The target is a LysR family transcriptional regulator from unclassified Spirochaetota, possibly just one domain of it.

Target sequence: MADKSTKGKGTPQVRLHLWIEDEKGVFFGPGRFELLRLIDSLGSLKLAAEKMGISYRAAWGKIKKTEEVVGKELLHKENNKEGYKLTESGILFMKEFKKFYDDVADYASKRAVTMVERLKRPV

Starting nanobody, numbered sequentially along the chain: QVQLVESGGGLVQPGGRLRLSCAASGFTVSKANNQWYRQSPGTERELVAAISSSFGYTDYGDSVKGRFTISRDNAKTTVYLEMNSLKPEDTATYYCSALIKTRRYWGRGTQVTVSS

Predicted complex (target, then binder):
Amino acid sequence: MADKSTKGKGTPQVRLHLWIEDEKGVFFGPGRFELLRLIDSLGSLKLAAEKMGISYRAAWGKIKKTEEVVGKELLHKENNKEGYKLTESGILFMKEFKKFYDDVADYASKRAVTMVERLKRPV
Amino acid sequence: QVQLVESGGGLVQPGGRLRLSCAASGFTVSKANNQWYRQSPGTERELVAAISSSFGYTDYGDSVKGRFTISRDNAKTTVYLEMNSLKPEDTATYYCSALIKTRRYWGRGTQVTVSS
Repeated sequence: MADKSTKGKGTPQVRLHLWIEDEKGVFFGPGRFELLRLIDSLGSLKLAAEKMGISYRAAWGKIKKTEEVVGKELLHKENNKEGYKLTESGILFMKEFKKFYDDVADYASKRAVTMVERLKRPV
Repeated sequence: QVQLVESGGGLVQPGGRLRLSCAASGFTVSKANNQWYRQSPGTERELVAAISSSFGYTDYGDSVKGRFTISRDNAKTTVYLEMNSLKPEDTATYYCSALIKTRRYWGRGTQVTVSS
């Protein structure tokens, strides 16, 4: 059913919004992944928050909530405000989320093709 | 001893291109977060481009996105900034930066002037 040879015009595109929560609420998803990614890349929570269009305090709060739920620190703050760096737990968590998200997105894309092809079949 | 030395600046016409190099010594380039900043007289330093040690992501300031590319060559211990479609507004002193563990280091800068 799915066409392995090409992806051309009329191929459906899937947009995913995935987040992970427990009984205390949402603690991780694409938004916090992007925030941590930017902190790692830019070395600055302030610059990362600016890039995302949120306040420093909001960015900090999002990370602290995730750390509270996970029970591990995700960031090291540099001495004397020189920057931030991901902890080993932070790196691992981001790698695992990226793999999870990519696997789900790949599956969803393949299944969307199948669904659209079945809907196009004559009755 | 950590050292960062920028080179490759100069005078170029609008629409031109330049490649800046940042020669690094005294640390493992692949284990640092590396950035390029720029500064015009009377302004604060502005982030131009960044490359992450952990994931290899690159990020750019809004005014240069699509025109500039950061890269690094771990074997040569060098960070690069490829600048295309240069504009007069890109005229500045360009600084290489490295964040190593919790310390940030700066080079002395190289001048880029975009003028006809």

Every effect on binding described here comes from a computed interface score, and the structures are likewise models, with nothing measured by experiment.

## Tryptophan at 59

What happens when the binder's CDR2 takes the mutation D59W? The mutant is predicted to bind far more weakly than the starting design, our baseline. D59 forms a salt bridge with the target's R37 and a hydrogen bond to its S41. Tryptophan has no charge to offer the arginine, and the model can no longer place the binder reliably.

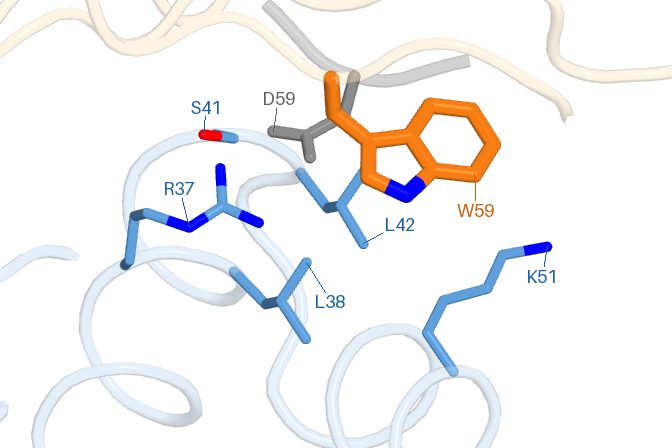
D59W near target R37, S41 and K51, with the old side chain gray, the new one orange and target residues blue. In every panel, a dashed line is a polar contact in that particular model; the description keeps to bonds found in a majority of the models.

## Isoleucine at 99

How does L99I in CDR3 fare? It is a better predicted binder and becomes the baseline. Leucine lies against the target's G43, whereas isoleucine, branching closer to the backbone, meets its L42, and the pose shifts. Binder N33, Y37 and F55 gain contact with target S41, L47 and F33, respectively. Binder S52 loses its hydrogen bond to target D40, and F55 leaves target I91. The benefit may come from this broader resettling.

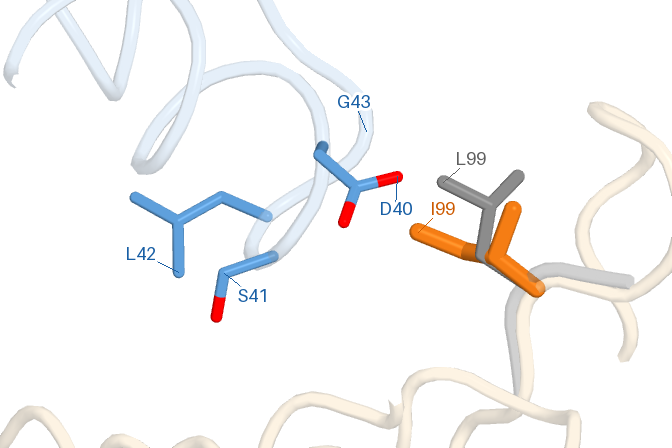
L99I near target L42 and G43, with the old binder laid onto the new pose.

## Leucine at 59

What about D59L in CDR2? By the score, it is far inferior to the baseline. Leucine is close to aspartate in size but cannot form the salt bridge with target R37, and no dependable pose emerges. The missing charge looks more important than bulk.

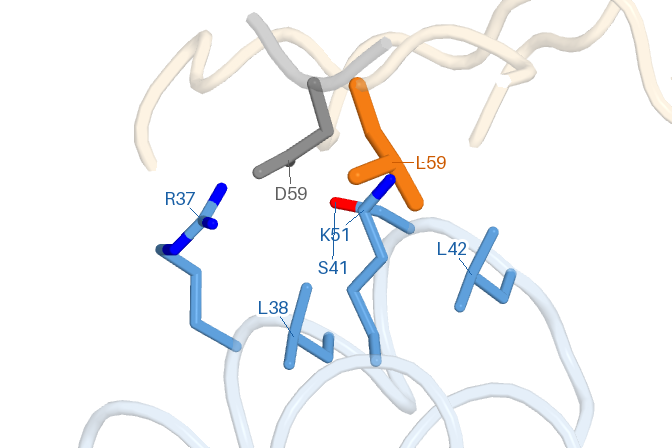
D59L near target R37, S41 and K51.

## Isoleucine at 57

Does Y57I in CDR2 change anything? Predicted binding is about the same, so the baseline stands. Tyrosine rests against target R37 and K98. Isoleucine keeps only R37, which binder F55 now also touches. The aromatic ring appears dispensable here.

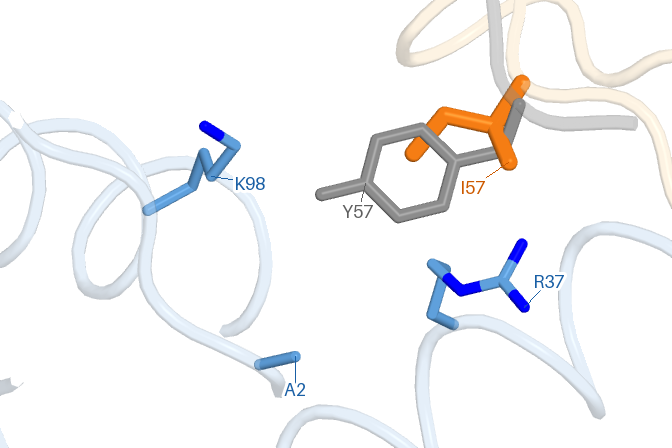
Y57I near target R37 and K98.

## Serine at 103

Where does R103S in CDR3 leave us? The mutant scores about level with the baseline and is not kept. Arginine and serine both merely graze the target's K85, so there seems little to lose in this pose.

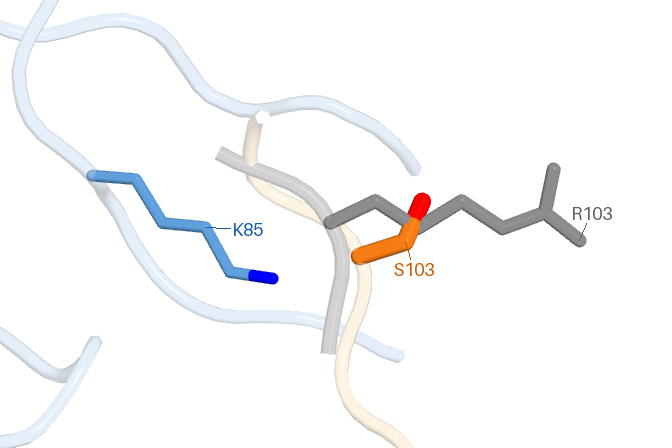
R103S near target K85.

## Arginine at 99

What does I99R do in CDR3? This mutant is predicted to bind more weakly. Arginine gives up isoleucine's contact with target L42, instead hydrogen bonding to the backbone of target D40 and lying against K85. Binder K101 gains a salt bridge with target E88, but binder N33, Y37 and Y57 lose their packing on target S41, L47 and K98. The new polar contacts apparently do not repay the lost packing.

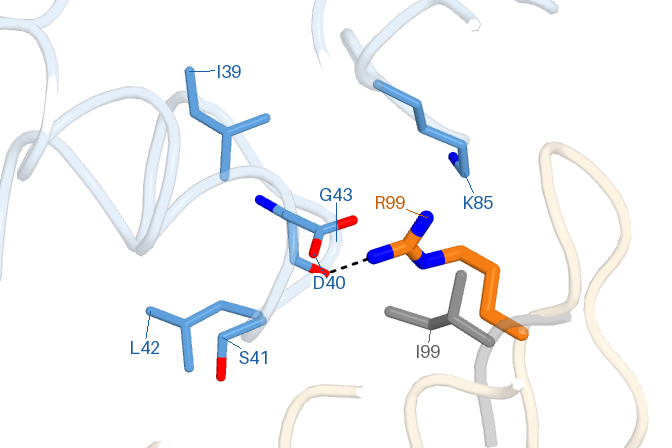
I99R near target D40, L42 and K85.

## Tryptophan at 55

How about F55W in CDR2? It is a poorer predicted binder. Phenylalanine sits among target F33, M94, K95 and K98. Tryptophan keeps these, reaches R37 and hydrogen bonds to D40. However, binder S54 loses its hydrogen bond to target D40, Y57 leaves target K98, and T102 loses a backbone hydrogen bond to target K85. The larger ring may gain its contacts at other residues' expense.

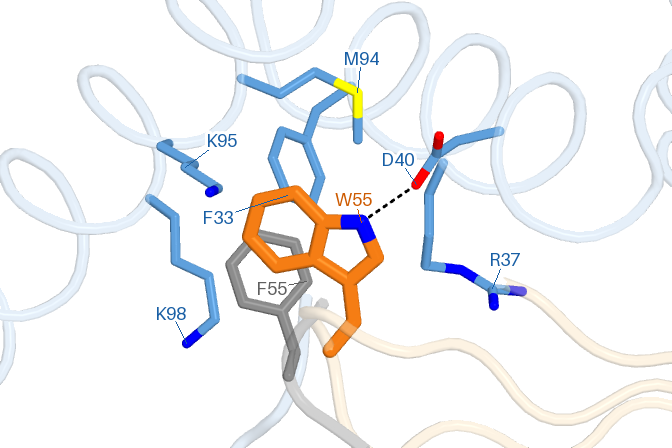
F55W near target F33, R37, D40, M94, K95 and K98.

## Arginine at 33

What follows from N33R in CDR1? The mutant is predicted to bind far more weakly. Asparagine hydrogen bonds to both the backbone and side chain of target D40 and nestles against D40 and S41. With arginine, the model finds no trustworthy pose. Although its charge complements D40, it is probably too long for this spot.

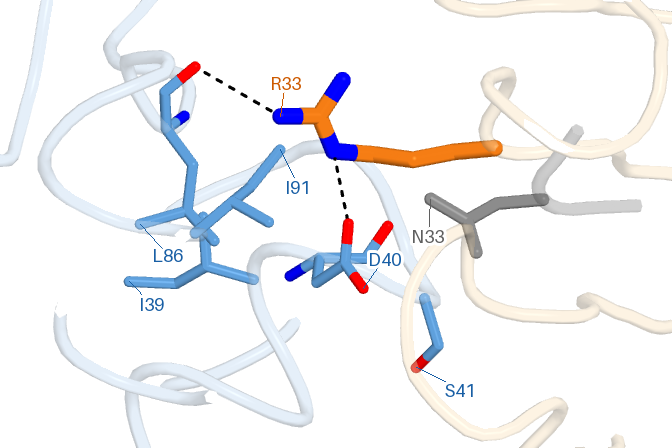
N33R near target D40 and S41.

## Serine at 59

How does D59S in CDR2 compare? It is a much poorer predicted binder, with no reliable placement on the target. Serine can hydrogen bond, but it cannot replace the salt bridge to target R37. Polarity alone seems insufficient.

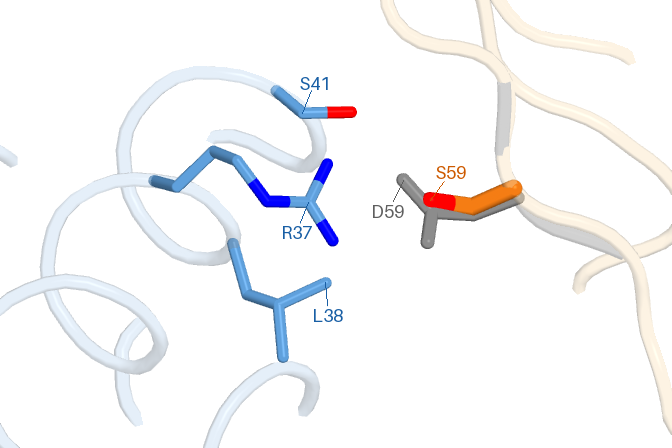
D59S near target R37, L38 and S41.

## Asparagine at 54

What is the effect of S54N in CDR2? The score rates it inferior to the baseline. Like serine, asparagine hydrogen bonds to target D40, and it adds contact with I91. Over in CDR3, T102 loses its backbone hydrogen bond to target K85. That loss may matter, but the local contacts do not explain the decline.

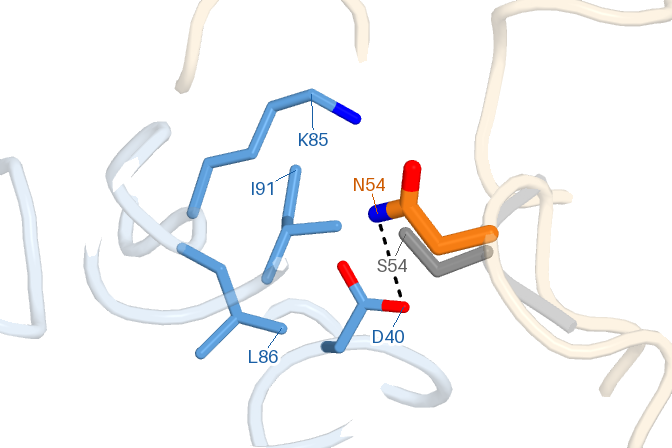
S54N near target D40, K85 and I91, with the old binder laid onto the new pose.

## Tyrosine at 103

Does R103Y in CDR3 make a difference? Predicted binding is essentially unchanged, and the baseline stays. Where arginine brushes target K85, tyrosine brushes both K85 and E78, while binder Y57 loses touch with target K98. As with serine, such glancing contact seems to count for little.

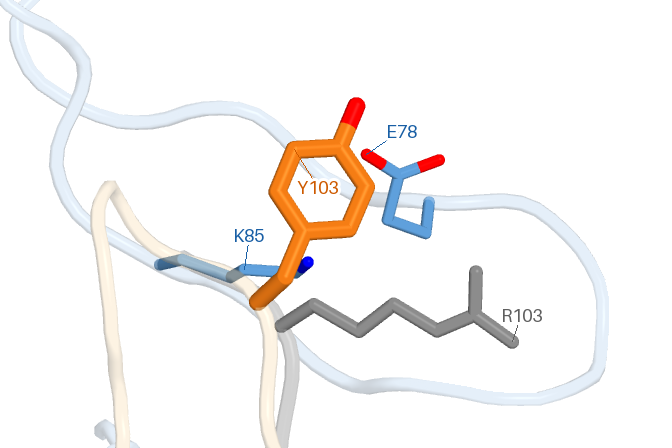
R103Y near target E78 and K85.

## Glutamine at 33

What comes of N33Q in CDR1? It is predicted to bind more weakly. Glutamine hydrogen bonds to the backbone of target I39 and D40, but drops asparagine's bond to the D40 side chain and its contact with S41. Binder A50 gains packing on target S41 and L42, and S52 on target D40. Meanwhile, binder Y37 leaves target L47, F55 leaves target F33, and S54 loses its hydrogen bond to D40. The extra length may make for a less comfortable fit.

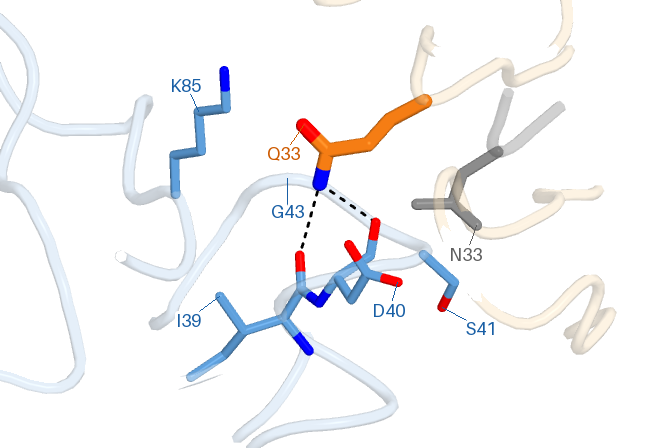
N33Q near target I39, D40 and S41.

## Aspartate at 55

How does F55D in CDR2 turn out? This is a poorer predicted binder. The ring's contacts with target F33, M94, K95 and K98 vanish, and aspartate makes no lasting contact despite the nearby lysines. Binder S52 also comes away from target S41. Those lysines seem to serve here as packing surfaces, through their hydrocarbon stems.

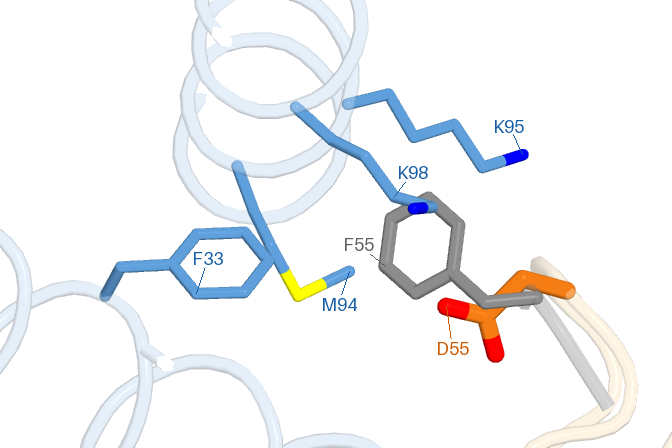
F55D near target F33, M94, K95 and K98.

## Isoleucine at 59

What should we expect from D59I in CDR2? The mutant is far inferior by the score. The salt bridge to target R37 is again impossible, and the pose becomes uncertain. Branching the hydrophobic side chain differently from leucine evidently does not help.

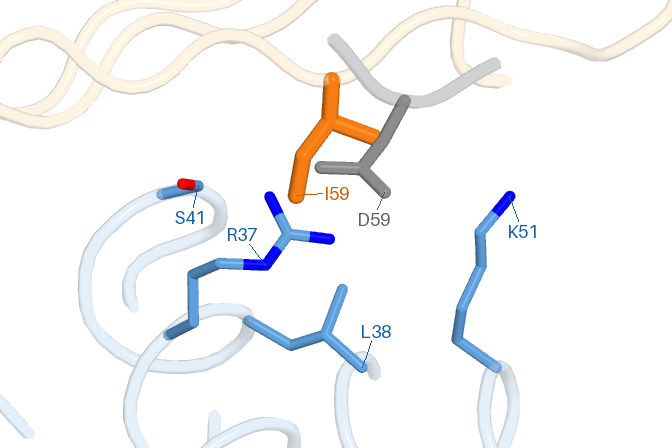
D59I near target R37, S41 and K51.

## Aspartate at 33

And N33D in CDR1? It is predicted to bind far more weakly, and the model settles on no convincing pose. Aspartate has asparagine's shape but lacks the amide that donates hydrogen bonds to target D40. It also brings a negative charge, which D40 probably repels.

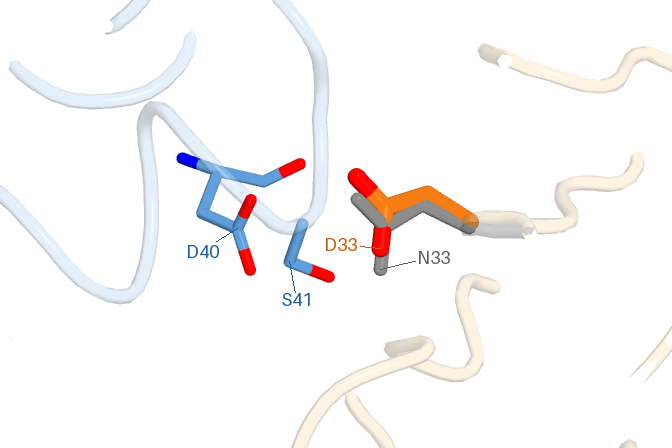
N33D near target D40 and S41, with the mutant laid onto the baseline pose.

## Glycine at 59

What does D59G in CDR2 bring? It yields a much poorer predicted binder that cannot be positioned with confidence. Glycine has no side chain to pair with target R37. Large or small, every replacement tried here fails alike, which points to the lost charge.

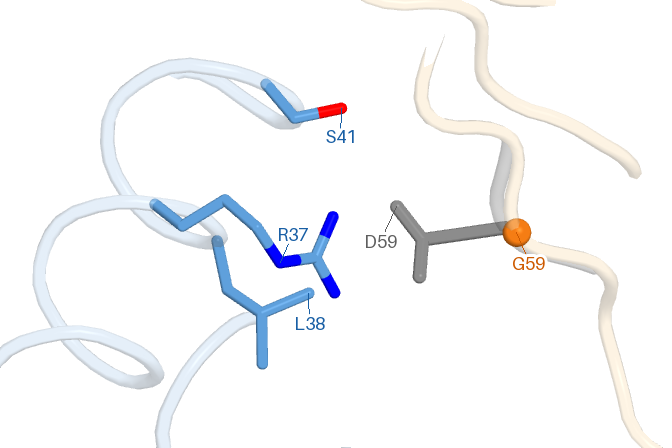
D59G near target R37, L38 and S41, with the mutant laid onto the baseline pose.

## Glutamine at 55

Where does F55Q in CDR2 land? By the score, it is inferior to the baseline. Of phenylalanine's partners, target F33, M94, K95 and K98, glutamine only skims K98. Binder S54 loses its hydrogen bond to target D40, and Y57 its contact with K98. The patch seems to prefer a hydrophobic ring of modest size.

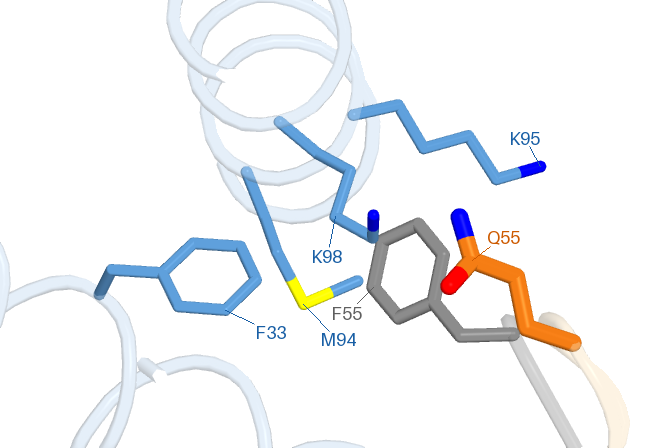
F55Q near target F33, M94, K95 and K98.

## Serine at 33

What happens with N33S in CDR1? The mutant is predicted to bind more tightly and becomes the baseline. Serine keeps the hydrogen bond to the backbone of target D40 and gives up asparagine's other contacts. Binder A50 now meets target S41 and L42, and the binder's L47 replaces Y37 against the target's L47. Binder S54 loses a hydrogen bond to D40, and F55 leaves target F33. N33Q shares several of these changes with the opposite outcome, so they cannot explain the gain alone. Serine's small size may simply fit better.

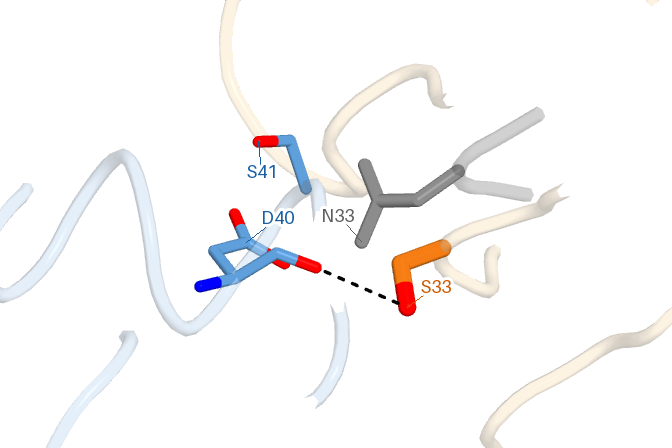
N33S near target D40 and S41.

## What the predictions favor

The best design carries L99I and N33S. It is predicted to bind far more tightly than the starting design, and its modelled interface is moderately confident.

Final sequence: QVQLVESGGGLVQPGGRLRLSCAASGFTVSKASNQWYRQSPGTERELVAAISSSFGYTDYGDSVKGRFTISRDNAKTTVYLEMNSLKPEDTATYYCSAIIKTRRYWGRGTQVTVSS

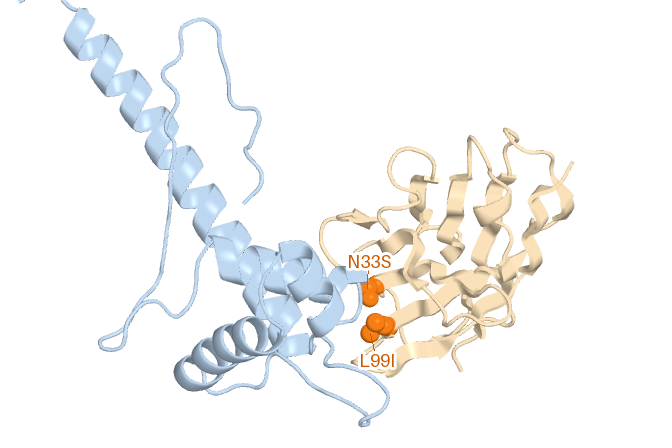
The final complex, with the target pale blue, the binder pale orange and the mutated side chains as orange spheres.

The predictions favor an interface built around the target's R37 and D40 to G43. Binder position 59 needs its aspartate opposite R37. Position 33 does best with a small, neutral hydrogen bond donor facing D40's backbone, while serines 53 and 54 also bond to D40. Position 55 favors phenylalanine against target K95 and K98. Position 99 favors isoleucine, which ends up against target G43 and K85.

Positions 57 and 103 tolerate the substitutions tried, although R103 forms a salt bridge with target E78 in the final model and may matter more there. The changes to avoid are removing the charge at 59, long or charged side chains at 33, asparagine at 54, polar or larger residues at 55, and arginine at 99.